# Editing a nanobody against a MIP18 family-like protein

The target is a MIP18 family-like domain-containing protein from unclassified Candidatus Omnitrophota.

Target sequence: MEPERTLEEKIWDALRLCYDYEIPVNIVELGLIYGFKIEELPGGWKSVEVRMTFTSPMCPMGDLIKKDVERRVATVPGVKQVSVVIAFDPPWDPTRMTEAAKLQLGLL

Starting nanobody, numbered sequentially along the chain: QVQLQESGGGLVQAGGSLRLSCVASGRSISTASMVWFRQAPGKERKFVAAILRGVINYAESVKGRFTISRDNAKNTVHLQMNSLKPEDTAVYYCHSLYILEMERYWGKGTQVTVSS

Folding the sequences together gives this model.
């Protein structure tokens, strides 16, 4: 008897399938996702805007991570449009990683 | 000052194997994320594999054929490349990231050429 997963929960699940290339943990655990917003479209469809960052403004694989986010979120049922906004305010720093990720990586 | 030096590249026939090494000096790699990237002529640099302590990730195109490993006693990371294909032809770069300091270092690269 499991509660029905919300659209927001499904979007977070999709984001956990995306990985950073320098730090081998998913981008949610790494703290790269600042949030997302969902807008209604005609026909009950959704548009999702993901606000995220990189570990550095000069991330060499940033475009690939962005494209992976777009692809993964677009697979969520009901989502028709996806956009990704890259922000560096605030900048990422290692304290944004989850405690579980820090422990797994030996950073505590 | 960290310096990375790759070795083990060369020319090999398709189906063959090569073992790349990257020796770091100036600092221990035990706390660094160690990464292999590759860049084919006229193409963008692409991720191959990363290792941070015991956590490993591979590009889908090399999974099952390549193995990344580290030898902390020799301050060295390796990439064992088996079942090589012509599309694996590239300059392979060793990369290190020290996360707490946000410091990045790159090697000069080693050429791998896979002939059919």
């Amino acid at each position: 008897m499991e509660p029905e997963r919300t659209l927001e929960e499904k979007i977070w699940d999709a984001l956990r399938l995306c990985y950073d290339y320098e730090i081998p943990v998913n981008i949610v655990e790494l703290g790269l996702i600042y949030g997302f917003k969902i807008e209604e479209l005609p026909g009950g469809w959704k548009s999702v805007e993901v606000r995220m960052t990189f570990t550095s403004p000069m991330c060499p694989m940033g475009d690939l991570i962005k494209k992976d986010v777009e692809r993964r979120v677009a697979t969520v049922p009901g989502v028709k449009q996806v956009s990704v906004v890259i922000a560096f305010d605030p900048p990422w720093d290692p304290t944004r990683m989850t405690e579980a990720a820090k422990l797994q990586l030996g950073l505590l | 000052q960290v310096q990375l030096q790759e070795s083990g590249g060369g020319l090999v026939q398709a189906g063959g194997s090569l073992r790349l090494s990257c020796v770091a000096s100036g600092r221990s790699i035990s706390t660094a994320s160690m990464v292999w990237f590759r860049q084919a002529p006229g193409k963008e640099r692409k991720f191959v594999a990363a290792i941070l302590r015991g956590v490993i990730n591979y590009a889908e195109s090399v999974k099952g054929r390549f193995t990344i490993s580290r030898d902390n006693a020799k301050n060295t990371v390796h990439l064992q490349m088996n079942s090589l294909k012509p599309e694996d032809t590239a300059v392979y770069y060793c990369h290190s990231l020290y996360i707490l300091e946000m410091e990045r270092y790159w090697g000069k690269g080693t050429q791998v050429t896979v002939s059919s």

Every structure and binding effect described here is computed rather than measured.

## 1. S33F and L52S

Do S33F in CDR1 and L52S in CDR2 leave the binder's predicted affinity intact?

Result: No, predicted affinity drops. Binder S33 hydrogen-bonds to the backbone of target E22, and phenylalanine trades that bond for packing against target I23, P24 and L105. Serine at 52 only grazes target P24 and L105, where leucine rests firmly. Either loss could matter. The starting design remains the template, the best design so far and the basis for the next mutant.

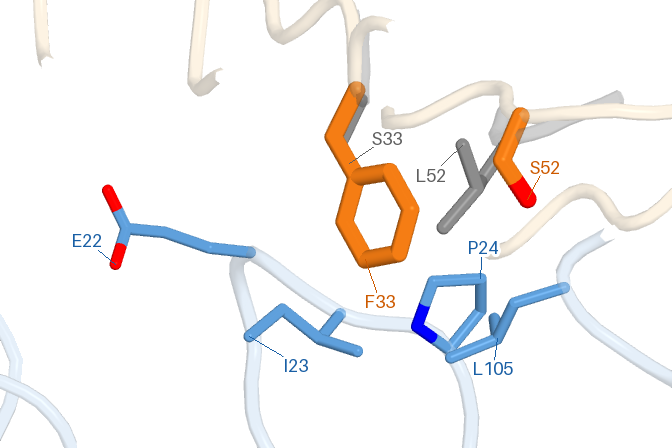
S33F and L52S beside target E22, I23, P24 and L105, with old side chains gray, new ones orange and target residues blue. The close-ups each come from a single predicted structure, whose polar contacts are dashed; only those that persist from model to model count as bonds in the text.

## 2. R53Y, L97D, M102F and R104Q

Do R53Y in CDR2 and L97D, M102F and R104Q in CDR3 undermine what the template already does well?

Result: Yes, predicted binding falls sharply, and no reliable pose emerges. In the template, binder R104 forms a salt bridge with target E22 and a hydrogen bond with target T55, while binder L97 lies against target E22 and I23. Removing a positive charge and adding a negative one near that glutamate is a plausible cause.

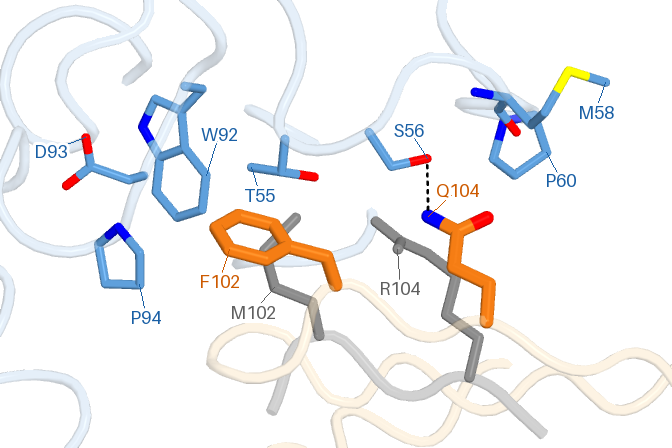
R104Q and M102F with target T55, S56, W92 and P94.

## 3. S33H, H95N, L97V and R104D

Suppose your budget covers only mutants expected to improve binding. Does S33H with H95N, L97V and R104D qualify?

Result: It doesn't; predicted binding goes far down. All the replaced residues contact target E22, including binder H95 in CDR3, which hydrogen-bonds to it. The mutant cannot be placed with confidence, so its contacts are unknown, but aspartate at 104 may repel the glutamate that arginine attracts.

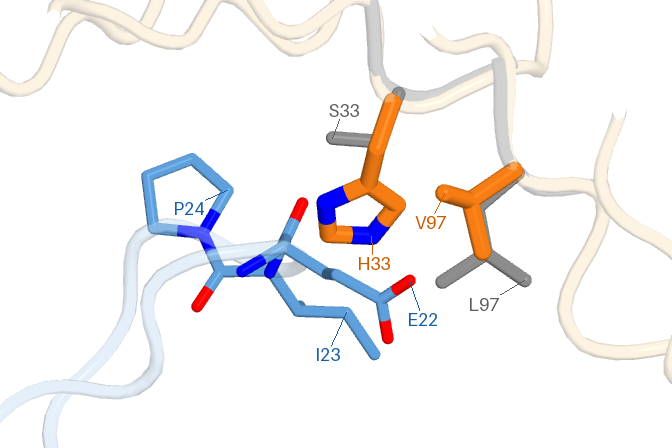
S33H and L97V, laid onto the template's pose, near target E22, I23 and P24.

## 4. S33Y, A50G, L52Y and R104N

Does predicted affinity survive S33Y, A50G, L52Y and R104N?

Result: Yes, it is about the same, but the binder sits differently. Binder Y33 hydrogen-bonds to target E22 and leans on target S56, M58 and P60. Binder Y52 also meets M58, which binder G50 only brushes. The salt bridge is gone, and binder N104 instead hydrogen-bonds to target D93 and touches target P94. The new contacts may offset the lost ones. The template stays.

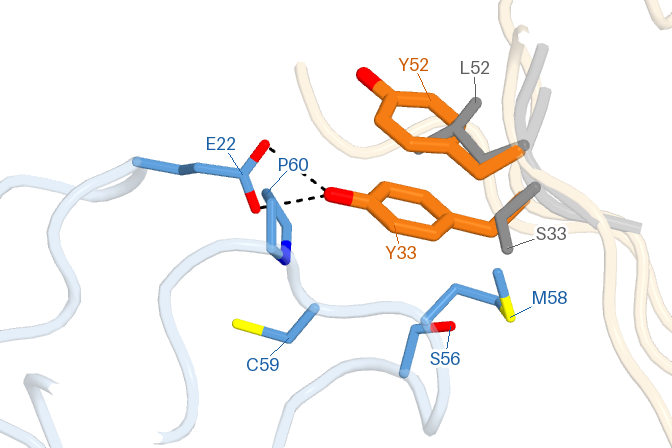
S33Y and L52Y, with the old binder laid onto the new pose, near target E22, S56, M58 and P60.

## 5. G54T and N57R

Do the CDR2 edits G54T and N57R undermine the template's modelled hold on the target?

Result: No, they build on it, and this mutant becomes the template. Binder N57 only skims target Y19, D20 and P24, whereas the longer arginine settles against Y19 and P24, whose rings offer good packing surfaces. Binder position 54 makes no lasting contact before or after. Arginine is thus the more visible explanation, though the edits are not tested apart.

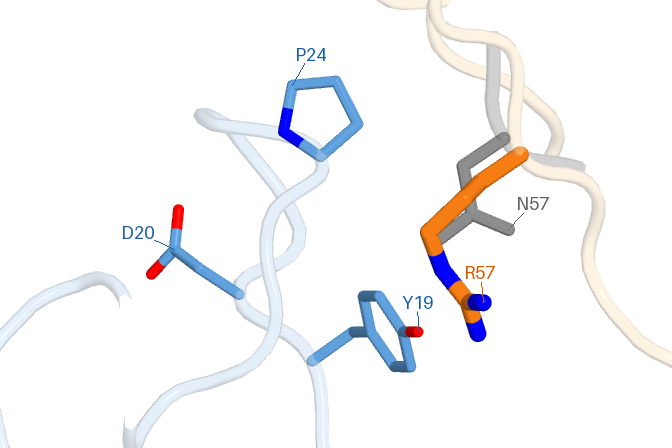
N57R with target Y19, D20 and P24.

## 6. R53Y, R57F, L97F and R104K

If only predicted improvements earn a place, does R53Y with R57F, L97F and R104K qualify?

Result: It doesn't; predicted binding goes down. Binder F57 keeps target Y19 but loses target P24. Otherwise much is preserved: binder Y53 still meets target L105 and G106, binder F97 adds target T55, and binder K104 retains the salt bridge while gaining a hydrogen bond to target S56. The contacts do not clearly explain the decline.

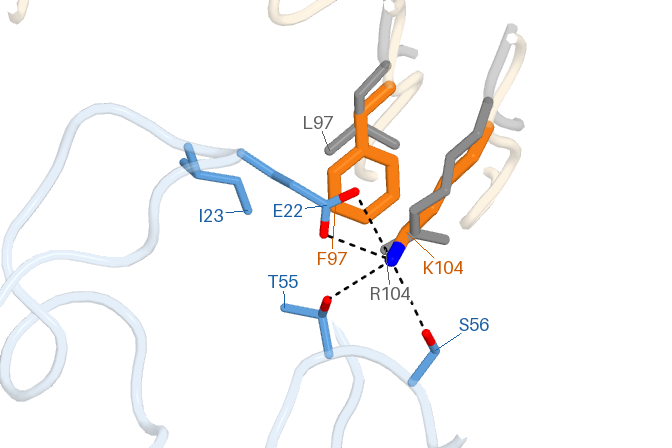
R104K and L97F with target E22, I23, T55 and S56.

## 7. S33N and L52W

Do S33N and L52W leave the computed affinity intact?

Result: No, it drops steeply. Binder N33 keeps the backbone hydrogen bond to target E22, and binder W52 still covers target P24 and L105. Nearby, however, binder R53 loses target L105 and G106, and binder V55 loses target P24. The bulky tryptophan may push CDR2 away in this pose, though asparagine could contribute too.

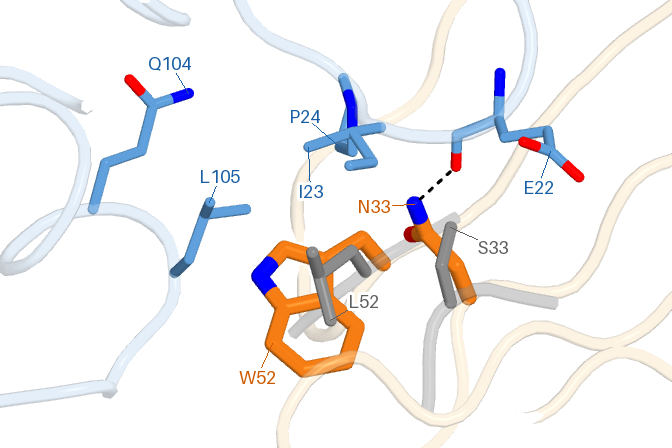
L52W and S33N with target E22, I23, P24, Q104 and L105.

## 8. S33T and V55K

Do S33T and the CDR2 edit V55K undercut the template's strengths?

Result: Yes, predicted binding is much weaker. Threonine preserves the bond to the backbone of target E22, but binder V35 loses its packing on that residue. Lysine keeps valine's contacts with target P24 and Q104 and adds target L105. A charge on this largely nonpolar patch may be costly, as may threonine's extra methyl group, but the contacts hardly account for so large a fall.

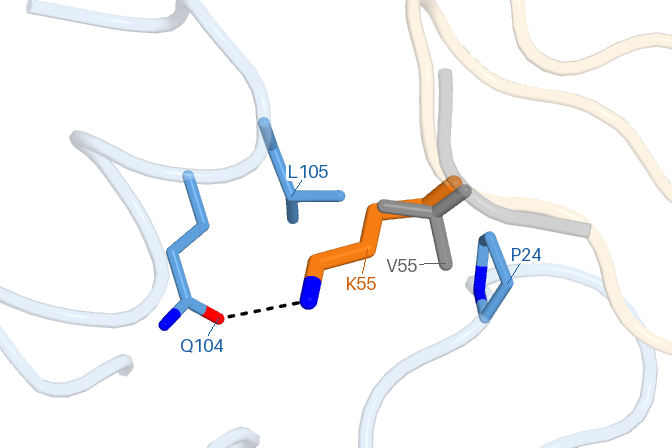
V55K with target P24, Q104 and L105.

## 9. S30E, S33R, V55L and L97F

Does a mutant carrying S30E, S33R, V55L and L97F merit a budget reserved for predicted gains?

Result: It doesn't; computed binding falls a long way, with no dependable pose. In the template, binder S30 has no stable contact, V55 touches target P24 and Q104, and binder S33 and L97 both adjoin target E22. Larger side chains might crowd that glutamate, but no single edit can be blamed.

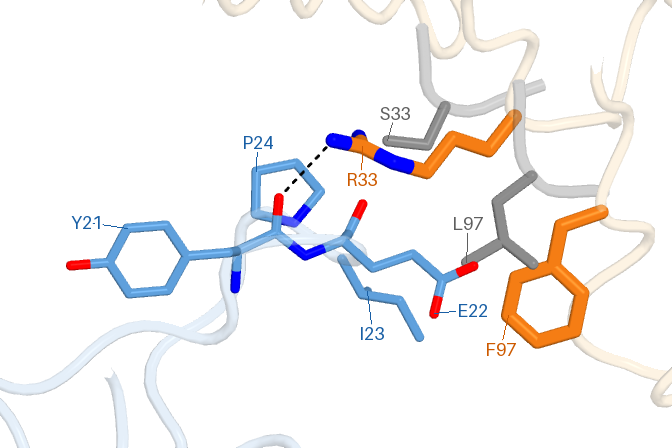
S33R and L97F with target Y21, E22, I23 and P24.

## 10. L97V

Does L97V alone leave the predicted affinity intact?

Result: It actually increases, and V97 enters the template. The shorter valine still rests on target E22 and I23. Meanwhile binder I99 gives up target P94 and gains target T55 and W92, suggesting that less bulk lets CDR3 settle differently. The same edit appears in mutant 3, a reminder that a poor combination can contain a useful change.

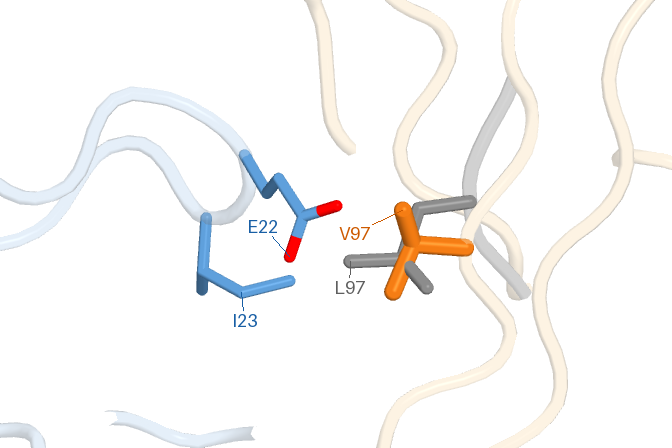
L97V with target E22 and I23.

## 11. I99M

Does I99M in CDR3 undermine what the template does well?

Result: Yes, predicted binding weakens. Methionine keeps target I23 and reaches target L107, but gives up isoleucine's contacts with target T55 and W92. Binder V97 also loses target I23, while binder A50 gains target P24. In this template, swapping a branched side chain for a longer, flexible one seems to cost more than it returns.

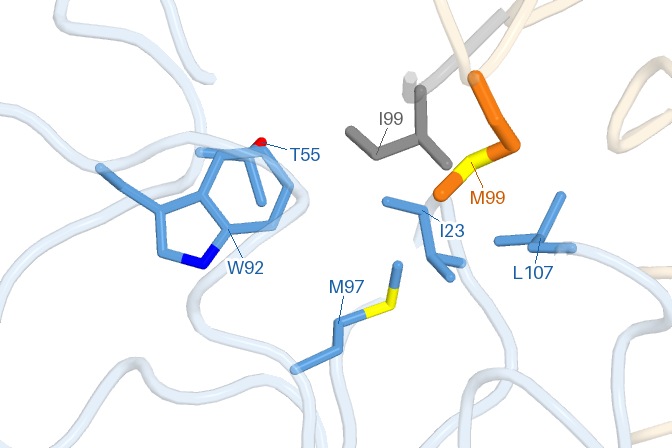
I99M with target I23, T55, W92, M97 and L107.

## 12. L52A, I99M, L100Q and E101T

With funds only for expected improvements, does L52A with I99M, L100Q and E101T qualify?

Result: It qualifies; predicted binding goes up, and all four edits join the template. Binder A52 keeps target P24 and releases target L105, which binder M99 now touches along with target I23 and L107. Binder Q100 holds L107 as leucine does, and position 101 still has no regular partner.

Elsewhere, binder R53 trades packing on target G106 for a hydrogen bond to the backbone of target Q104, and binder M102 picks up target I23 as V97 loses it. Alanine may make room for methionine at target L105, which would explain why I99M fares differently alone, but the credit belongs to the set.

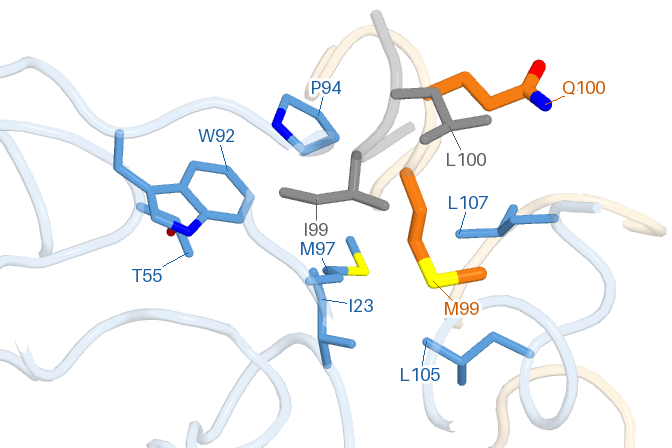
I99M and L100Q with target I23, T55, W92, L105 and L107.

## 13. V35I

Does V35I in CDR1 preserve the modelled affinity?

Result: Yes, it is essentially intact. Isoleucine sits against target E22 just as valine does. The extra carbon appears to be tolerated without finding a new partner, and the template keeps V35.

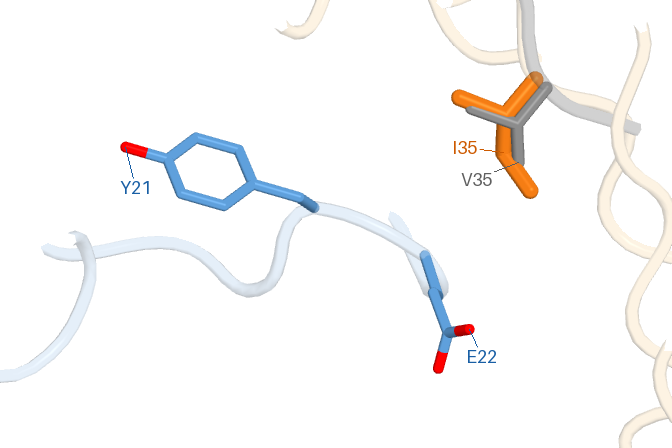
V35I with target Y21 and E22.

## 14. V55I

Does V55I erode what the template achieves?

Result: No, predicted binding keeps pace. Isoleucine adds target L105 to valine's contacts with target P24 and Q104. Binder R53 regains target G106 but loses its hydrogen bond to the backbone of target Q104. These shifts may cancel, and the template keeps V55.

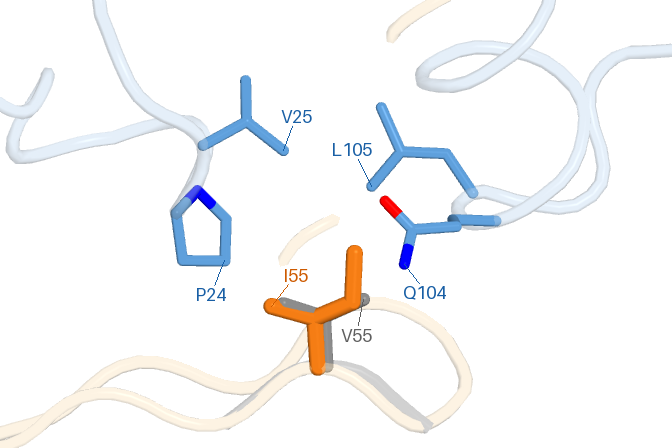
V55I with target P24, V25, Q104 and L105.

## 15. R53N and R104L

Does R53N with R104L make the cut if you pay only for predicted gains?

Result: It doesn't; predicted binding plunges, and the pose becomes uncertain. In the template, binder R53 hydrogen-bonds to the backbone of target L103 and Q104, while binder R104 engages target E22 and T55. Asparagine has less reach, and leucine's side chain can form neither a salt bridge nor a hydrogen bond, so both anchors are probably compromised.

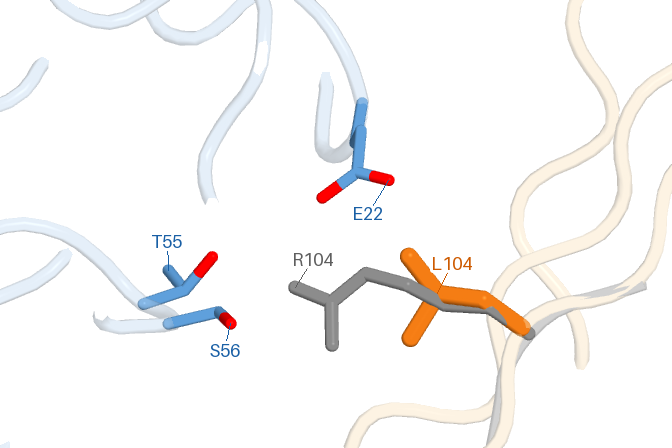
R104L, laid onto the template's pose, near target E22, T55 and S56.

## 16. S33R, V35A, Q100E and R104T

Do S33R, V35A, Q100E and R104T leave the expected affinity intact?

Result: No, it drops greatly, and no trustworthy pose is found. Binder S33, V35 and R104 all contact target E22 in the template, and Q100E puts a charge where glutamine meets target L107. An arginine at 33 apparently cannot make up for the other changes. The template stays.

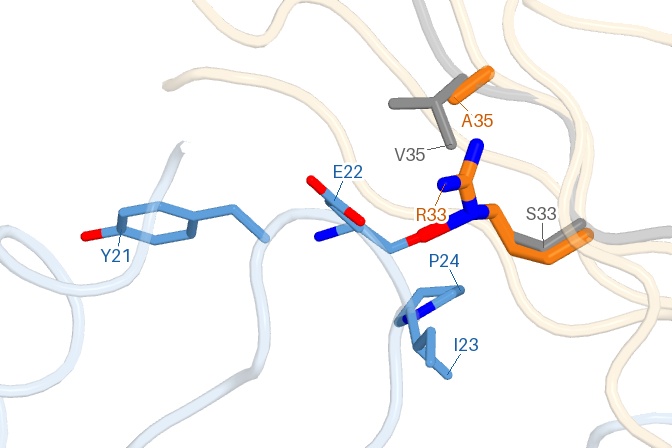
S33R and V35A with target Y21, E22, I23 and P24.

## The final design and what the target favors

The best design is mutant 12, predicted to bind far better than the start and modelled with a confident interface. It carries L52A, G54T, N57R, L97V, I99M, L100Q and E101T.

Final sequence: QVQLQESGGGLVQAGGSLRLSCVASGRSISTASMVWFRQAPGKERKFVAAIARTVIRYAESVKGRFTISRDNAKNTVHLQMNSLKPEDTAVYYCHSVYMQTMERYWGKGTQVTVSS

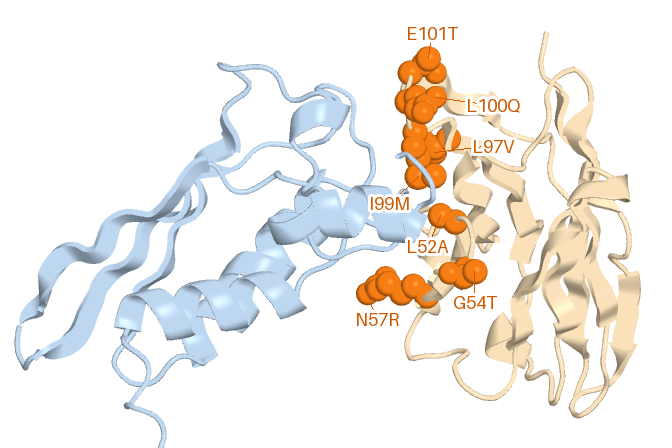
The whole final complex, with the target pale blue, the binder pale orange and side chains that differ from the start as orange spheres.

The predictions favor a binder that surrounds target E22. That means a small serine at 33 to bond with its backbone, histidine at 95 for another hydrogen bond, compact aliphatic residues at 35 and 97, and arginine at 104 for the salt bridge.

Around this center, they favor packing on the same target loop: binder framework F47 on Y21, binder R57 on Y19 and P24, and small nonpolar residues at binder 50, 52 and 55 on P24. Binder F37 covers target M61, while binder R53 reaches the helical backbone at target L103 and Q104. Hydrophobic side chains at binder 99 and 102 cover target I23 and its surroundings, though methionine at 99 is favored only with its companion edits.

The predictions argue against combinations that enlarge binder S33, remove the charge at 104, or introduce tryptophan at 52, lysine at 55, or aspartate or phenylalanine at 97. Each warning comes from mutants with several edits and applies to this pose: the one mutant that replaces S33 and R104 without a predicted loss meets the target in a different way.